An arginine on one helix of the archaeal 30S ribosomal protein S15 is the landmark of this binding site. It has a second arginine beside it, and a hydrophobic patch of valine and isoleucine a turn away. The binder is a 69-residue miniprotein that meets this surface mainly with its first two helices. Every structure and every effect on binding described here is computed, not measured.

Target sequence: MARWKTGKRPSKGRRPPAQPQKRIKKLNESRQVHFKYDLSRILSETDLEEGQKNSLTASLLVISTRRGIAEAKEYLKGKVEDGVIDESLYDKITSLLDRYSKWR

Starting binder: SELSPKEIIELFLEMIADSEDYDSAEYYYYYGVLFIESQLKAGKFKNEEEAIEAKKKLFEKLEEVKARQ

Structure prediction before any mutation:
Amino acid sequence: MARWKTGKRPSKGRRPPAQPQKRIKKLNESRQVHFKYDLSRILSETDLEEGQKNSLTASLLVISTRRGIAEAKEYLKGKVEDGVIDESLYDKITSLLDRYSKWR
Amino acid sequence: SELSPKEIIELFLEMIADSEDYDSAEYYYYYGVLFIESQLKAGKFKNEEEAIEAKKKLFEKLEEVKARQ
């Protein structure tokens, strides 16, 4: 894959789109253990059932690893819309996904 | 684009199939089953038989991993 050379760039006061990108941000597989640990701590503060917490964790792992962070965030947004999680939890988890992600 | 429950189940199948060891495959199998059960309770399956079939697919994939160990 050809390497994208510009670090970033806004065009009209925003980031430049400047290039074809084949990279998709995904969860960094070498950091999955830490991601799971931190996610478990976040979920421990919720009233979700253990099965729901574990299912959410595994689902986020498979989606973010096999598809991407954007798809994992869409999945979480659906959970907010369904009333399963609130906006605060959404924000915490999406921040965690961003923290443990990388370009692939 | 929002992933459907069926598409997420396919991701679980992929993770099981691509697991380097049985312990990892078993992890994704177990939580794939929990995901299916949570979706059934949420009314995301047409009927209980569809959820049973999805769980069977996950189990069959786990057995394939076990067999190649």

The landmark is target Arg66. On the binder's first helix, Glu14 and Asp18 form salt bridges to it, while Leu11, Phe12 and Met15 gather around target Val62. Each mutant is built on the best design so far, called the template, and compared with it.

The first mutant changes Tyr31 to Ile and Phe35 to Thr on the binder's second helix. Tyr31 rests against target Asn54 and Ala58, and Phe35 only grazes target Ser55, Ser59 and Tyr75. The pair is predicted to impair binding severely. No reliable pose emerges, so there are no new contacts to inspect, but small beta-branched residues probably cover less surface than the rings and suit a helix less well.

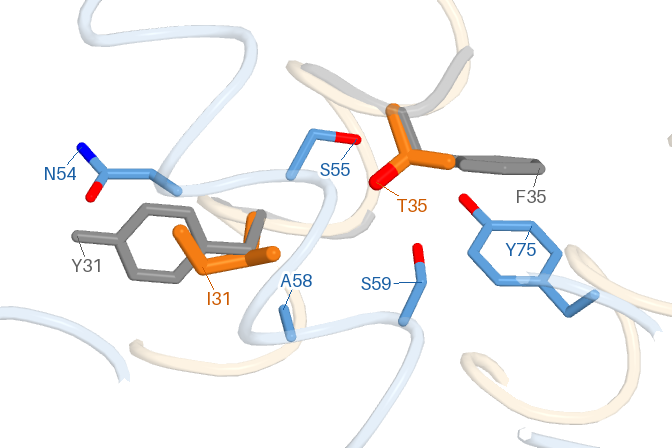
Tyr31 to Ile and Phe35 to Thr, overlaid on the template's pose, with old side chains gray, new ones orange, and target Asn54, Ser55, Ala58, Ser59 and Tyr75 blue. Here and below, any dashes link polar atoms that lie close in one sampled model; the discussion ignores those that don't recur across predictions.

Next come Leu3 to Phe, in the binder's opening loop, and Gln39 to Asn, on its second helix. Leu3 touches target Ile63, while Gln39 just reaches target Lys79. The modelled interface improves greatly, and this mutant becomes the template. Phe3 spreads across target Ile63, Arg67, Glu71 and Tyr75, Asn39 hydrogen-bonds to target Ser55, and binder Phe35 settles onto target Ser55 and Ala58. The broader ring and the shorter amide may both contribute.

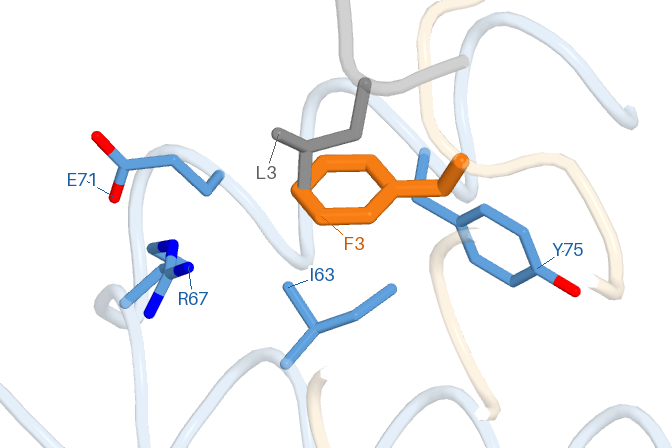
Leu3 to Phe, with target Ile63, Arg67, Glu71 and Tyr75.

Another mutant combines Phe3 to Leu with Asp21 to Ser and Glu26 to Gln. Of these binder residues, only Phe3 has lasting contacts, with the patch around target Ile63 and Tyr75. The calculation disfavors the combination. Leu3 keeps only target Ile63, and Ser21 and Gln26 stay out of contact. Losing the ring is the likeliest cause, although the removal of negative charge could also matter.

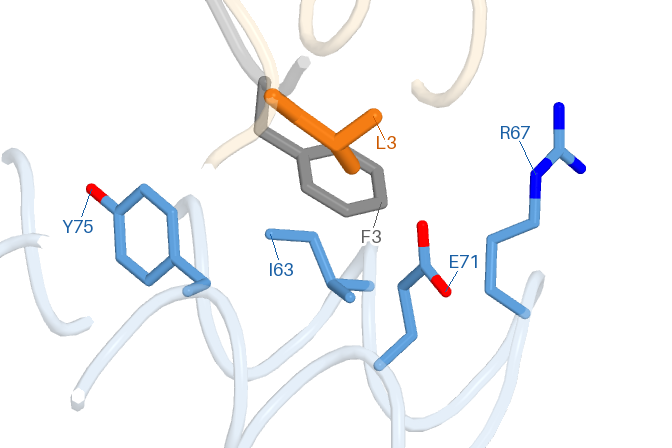
Phe3 to Leu beside target Ile63, Arg67, Glu71 and Tyr75.

On the binder's second helix, Phe35 to Val and Ser38 to Phe move an aromatic ring along by one turn. Phe35 lies on target Ser55 and Ala58, and Ser38 on target Gly51. By the model, this mutant is far less likely to bind. It cannot be placed with confidence; valine may leave a gap, while the new ring may crowd a close approach to the target.

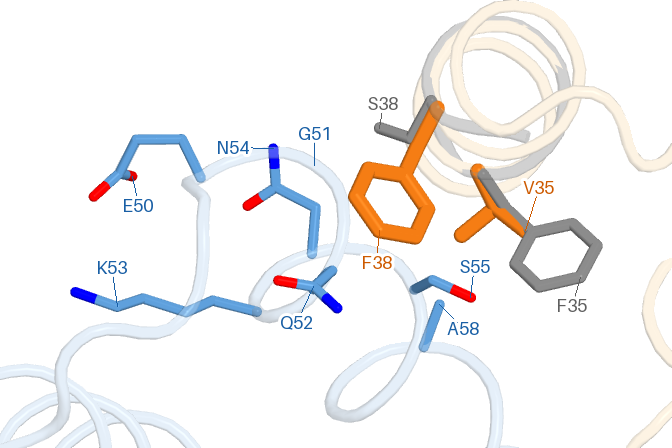
Ser38 to Phe and Phe35 to Val, overlaid on the template's pose near target Gly51, Asn54, Ser55 and Ala58.

Phe35 to His and Asn39 to Thr alter the binder residues that meet target Ser55, one by packing and the other by a hydrogen bond. The modelled interaction gets much weaker. Neither new side chain holds a steady contact, and binder Tyr27 loses its hydrogen bond to target Lys36. Histidine is plausibly too polar for this spot, and threonine may be too short to stand in for the amide.

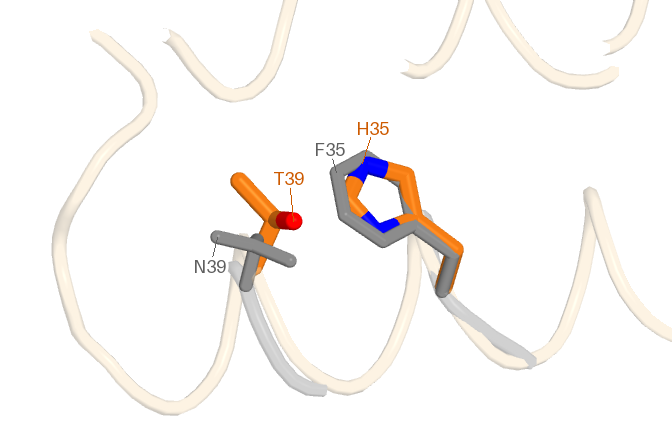
Phe35 to His and Asn39 to Thr, with the template overlaid on the mutant's pose.

The replacements Tyr31 to Trp, Leu34 to Ile and Phe35 to Leu keep this face of the binder hydrophobic. In the template, Tyr31 contacts target Lys36, Thr57 and Ala58, Leu34 meets target Asn54, and Phe35 covers target Ser55 and Ala58. The modelled interface deteriorates sharply. Trp31 adds target Leu61 and Ile34 keeps Asn54, but Leu35 retains only Ala58, and the bond from binder Asn39 to target Ser55 disappears. Shape seems to matter here as well as hydrophobicity, though no single replacement can be blamed.

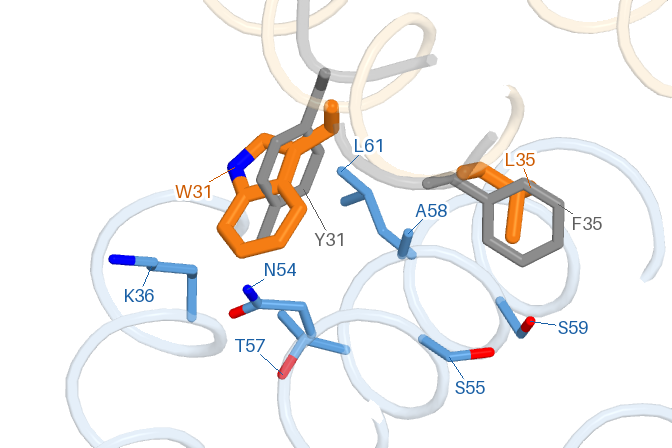
Tyr31 to Trp and Phe35 to Leu, with target Lys36, Ser55, Thr57, Ala58 and Leu61.

A single replacement, Phe3 to Met, puts a flexible chain where the binder's ring touches target Ile63, Arg67, Glu71 and Tyr75. This is predicted to impair binding. The pose shifts, and Met3 holds Ile63 and Arg67 but misses Glu71 and Tyr75. A stiffer side chain that engages the Tyr75 side of the patch may anchor the loop better.

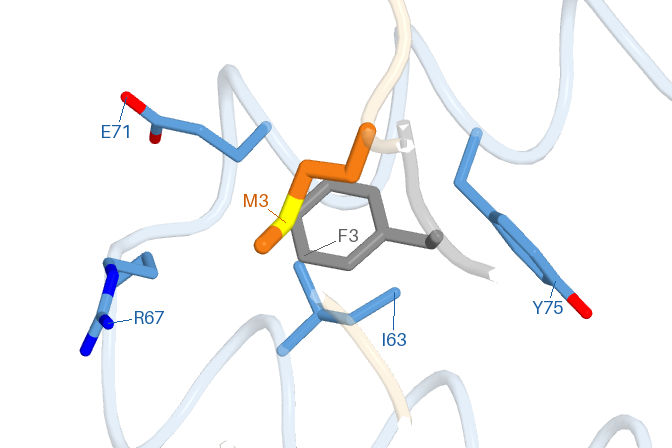
Phe3 to Met among target Ile63, Arg67, Glu71 and Tyr75.

Leu11 to Gln brings an amide into the binder's first helix, where the leucine nestles among target Val62, Ile63, Arg66 and Arg67. The mutant is strongly disfavored by the calculation. Gln11 hydrogen-bonds to Arg66 but gives up Ile63 and Arg67, and binder Phe3 slips off target Glu71 and Tyr75. The new bond apparently cannot repay the lost packing and the cost of taking an amide out of water.

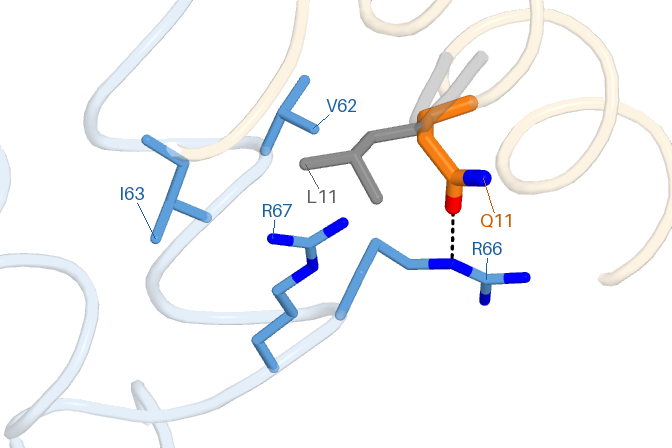
Leu11 to Gln, with target Val62, Ile63, Arg66 and Arg67.

Ser38 to Pro changes the small residue on the binder's second helix that faces target Gly51. Predicted binding is essentially unchanged, so the template stays. Pro38 still touches Gly51, although binder Phe35 loses target Ser55. Proline often strains a helix, but its compact ring seems to be tolerated here.

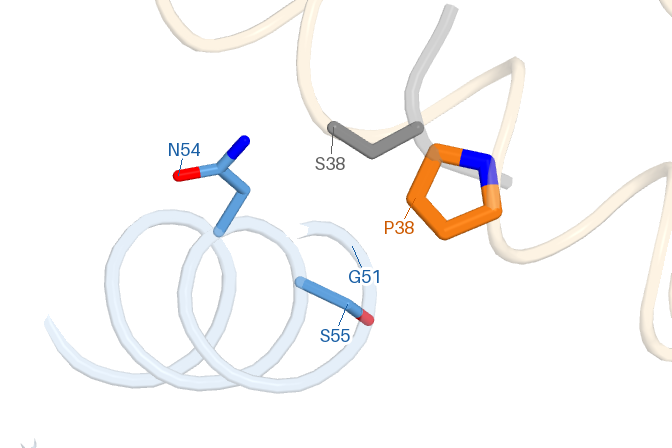
Ser38 to Pro near target Gly51, Asn54 and Ser55.

The next mutant carries Glu14 to Arg, Met15 to Ile and Phe35 to Val. Binder Glu14 pairs with target Arg66 and Arg67, Met15 leans on target Thr65 and Arg66, and Phe35 sits over target Ser55 and Ala58. The model finds binding much less likely and offers no trustworthy pose. An arginine facing arginines should be repelled, but the loss of the Phe35 ring is another plausible cause.

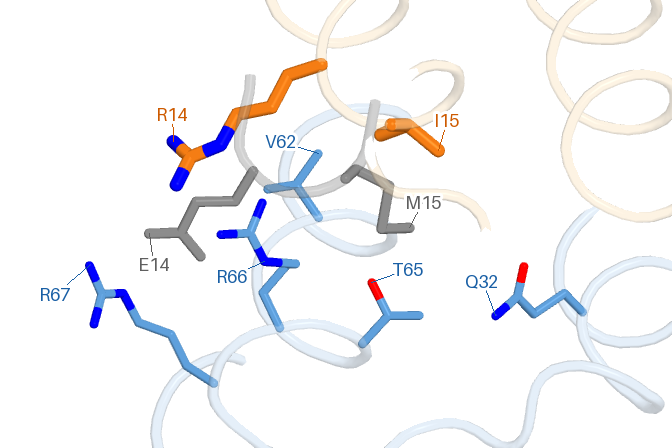
Met15 to Ile and Glu14 to Arg, with target Val62, Thr65, Arg66 and Arg67.

Leu34 to Tyr enlarges the binder side chain that lies against target Asn54. The calculation has no clear preference, and the template is kept. In a shifted pose, Tyr34 touches target Gly51 and Ser55 and hydrogen-bonds to the backbone of target Gln52. Meanwhile binder Phe3 loses target Tyr75, and binder Tyr27 its bond to target Lys36, so gains and losses may cancel.

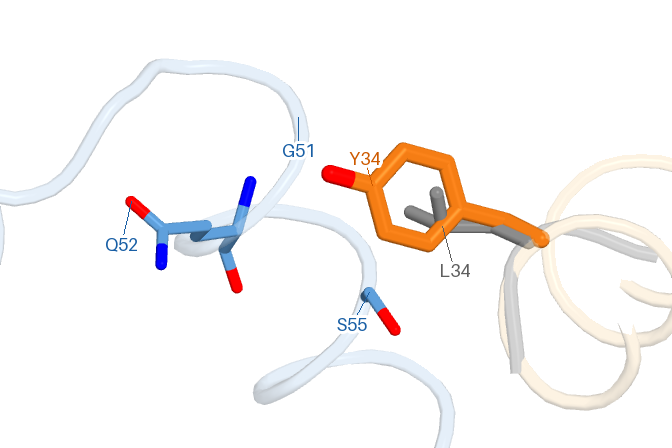
Leu34 to Tyr near target Gly51, Gln52 and Ser55, with the template overlaid on the mutant's pose.

Leu34 to Ser and Phe35 to Lys place polar groups where the binder covers target Asn54, Ser55 and Ala58. Together they are predicted to impair binding greatly. No dependable pose is found. Presumably the second helix needs a nonpolar surface here, and a charged lysine is a poor partner for the methyl group of Ala58.

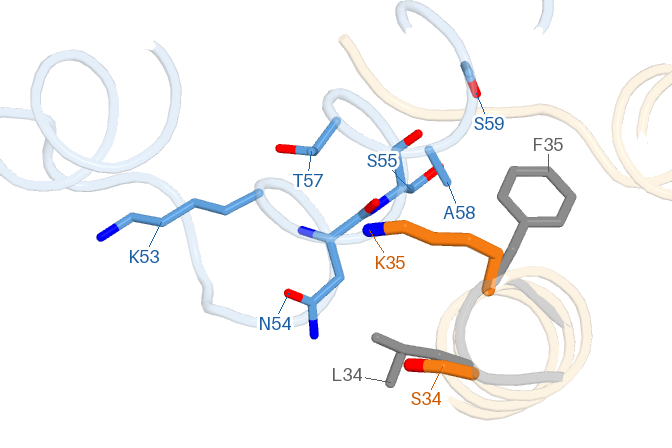
Phe35 to Lys and Leu34 to Ser, overlaid on the template's pose near target Asn54, Ser55 and Ala58.

Glu14 to Asp, Tyr31 to Ser and Asn39 to Thr involve both contacting helices of the binder. Glu14 bridges target Arg66 and Arg67, Tyr31 lies across target Lys36, Thr57 and Ala58, and Asn39 bonds to target Ser55. The modelled interaction becomes far weaker. Asp14 reaches only Arg66, Ser31 scarcely brushes Ala58, and Thr39 has no lasting partner. Each replacement seems to sacrifice reach, even where the charge is preserved.

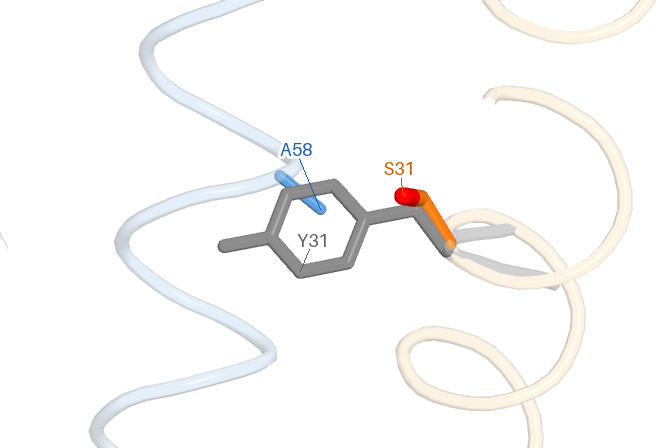
Tyr31 to Ser beside target Ala58, with the template overlaid on the mutant's pose.

Leu11 to Asp sets a negative charge at the binder position surrounded by target Val62, Ile63, Arg66 and Arg67. The modelled interface deteriorates badly. Asp11 does form a salt bridge to Arg67, but it loses Ile63, the pose moves, and binder Glu14 loses its own bridge to Arg67. Taken with the glutamine mutant, this suggests that position 11 needs nonpolar packing despite the charges nearby.

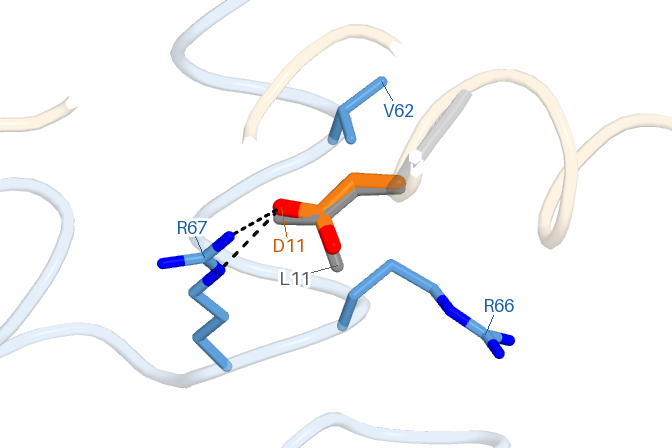
Leu11 to Asp near target Val62, Arg66 and Arg67, with the template overlaid on the mutant's pose.

Leu34 to Gln introduces an amide where the binder's leucine rests on target Asn54. This replacement is predicted to improve binding, and it enters the template. Gln34 makes only glancing contact with Asn54, while binder Tyr31 gains a hydrogen bond to the backbone of target Ala58. The glutamine's own contacts do not explain the gain, though it may suit this polar edge better than leucine.

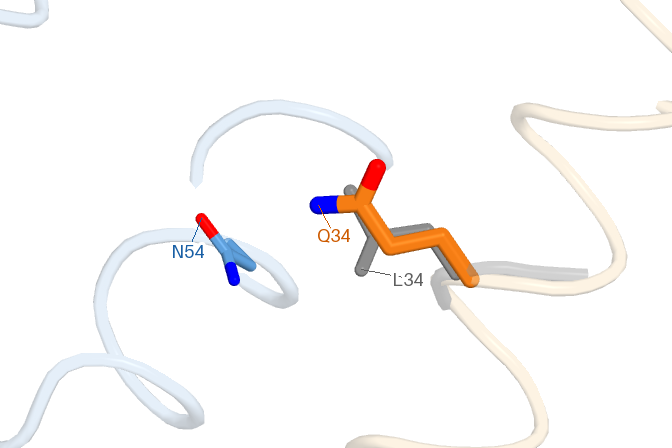
Leu34 to Gln beside target Asn54.

Met15 to Ala, Ser24 to Lys and Tyr27 to Phe follow together. Binder Met15 touches target Thr65 and Arg66, Ser24 has no regular partner, and Tyr27 hydrogen-bonds to target Lys36. The modelled interaction gets stronger, and all three replacements are carried forward. Ala15 still touches Arg66, Lys24 hydrogen-bonds to target Gln32 and the backbone of target Glu29, and Phe27 lies against target Gln32 and Leu61. Binder Tyr28 also gains a bond to Glu29. The wider footprint probably outweighs some lost packing on the first helix, but the credit cannot be divided.

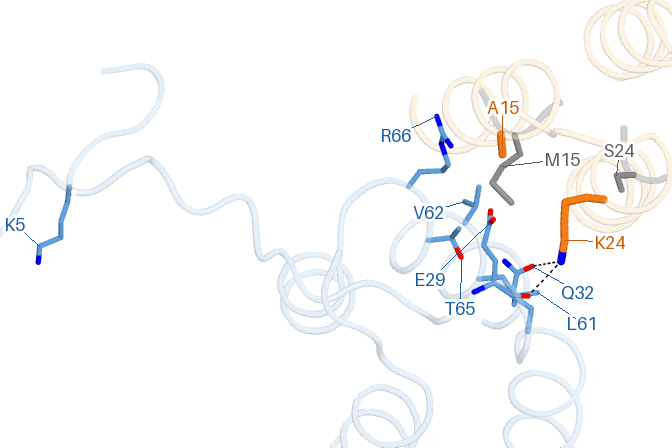
Met15 to Ala and Ser24 to Lys, with target Glu29, Gln32, Thr65 and Arg66.

Phe3 to Ile puts a branched aliphatic residue in the binder's loop, in place of the ring on target Ile63, Arg67, Glu71 and Tyr75. The mutant is about as likely to bind, by the model, and Phe3 stays. Ile3 keeps Ile63 and Tyr75, while binder Ile8 and Leu11 regain target Ile63 and Arg66, respectively. Reaching Tyr75 may be what separates isoleucine from leucine and methionine, although those were tried on an earlier template.

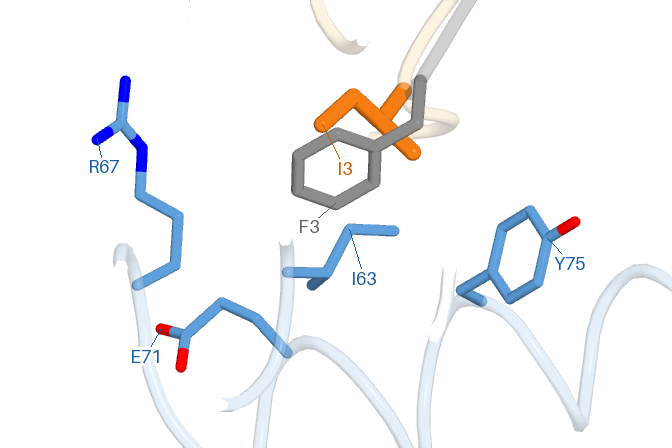
Phe3 to Ile, with target Ile63, Arg67, Glu71 and Tyr75.

The best design overall carries Leu3 to Phe, Met15 to Ala, Ser24 to Lys, Tyr27 to Phe, Leu34 to Gln and Gln39 to Asn. It is strongly favored over the starting binder by the calculation, and its interface is modelled with confidence.

Final binder: SEFSPKEIIELFLEAIADSEDYDKAEFYYYYGVQFIESNLKAGKFKNEEEAIEAKKKLFEKLEEVKARQ

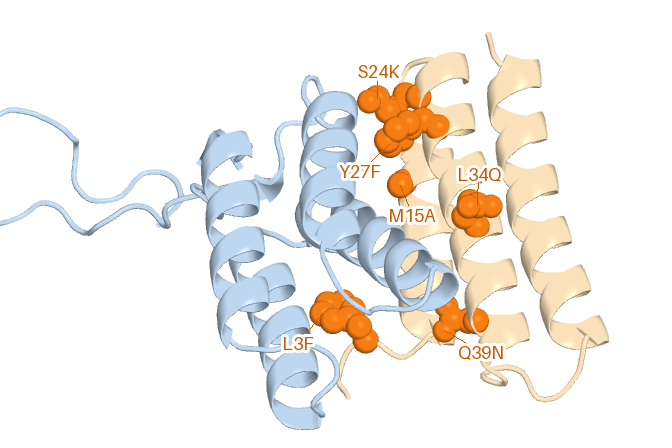
The whole final complex, with the target pale blue, the binder pale orange, and side chains that differ from the start as orange spheres.

For this target, the predictions favor a hydrophobic center bordered by polar partners. Binder Leu11 and Phe12 cover the region around target Val62, and binder Glu14 and Asp18 supply carboxylates to target Arg66, with Glu14 long enough to reach Arg67 too. Binder position 3 does best with a hydrophobic side chain spanning target Ile63 and Tyr75, either phenylalanine or isoleucine.

Along the binder's second helix, the favored arrangement has Tyr31 against target Lys36 and Leu61, Phe35 on target Ser55 and Ala58, a compact residue at position 38 facing target Gly51, and Asn39 bonded to Ser55. Glutamine is preferred at binder position 34. Binder Lys24 and Phe27, introduced together with Ala15, extend the interface toward target Glu29 and Gln32.

The clearest thing to avoid is a polar or charged residue at binder position 11, even one that makes a new bond. The predictions also disfavor every mutant that replaces binder Phe35 or Tyr31, or that shortens Glu14 or reverses its charge, though those replacements always come with others and their separate costs remain uncertain.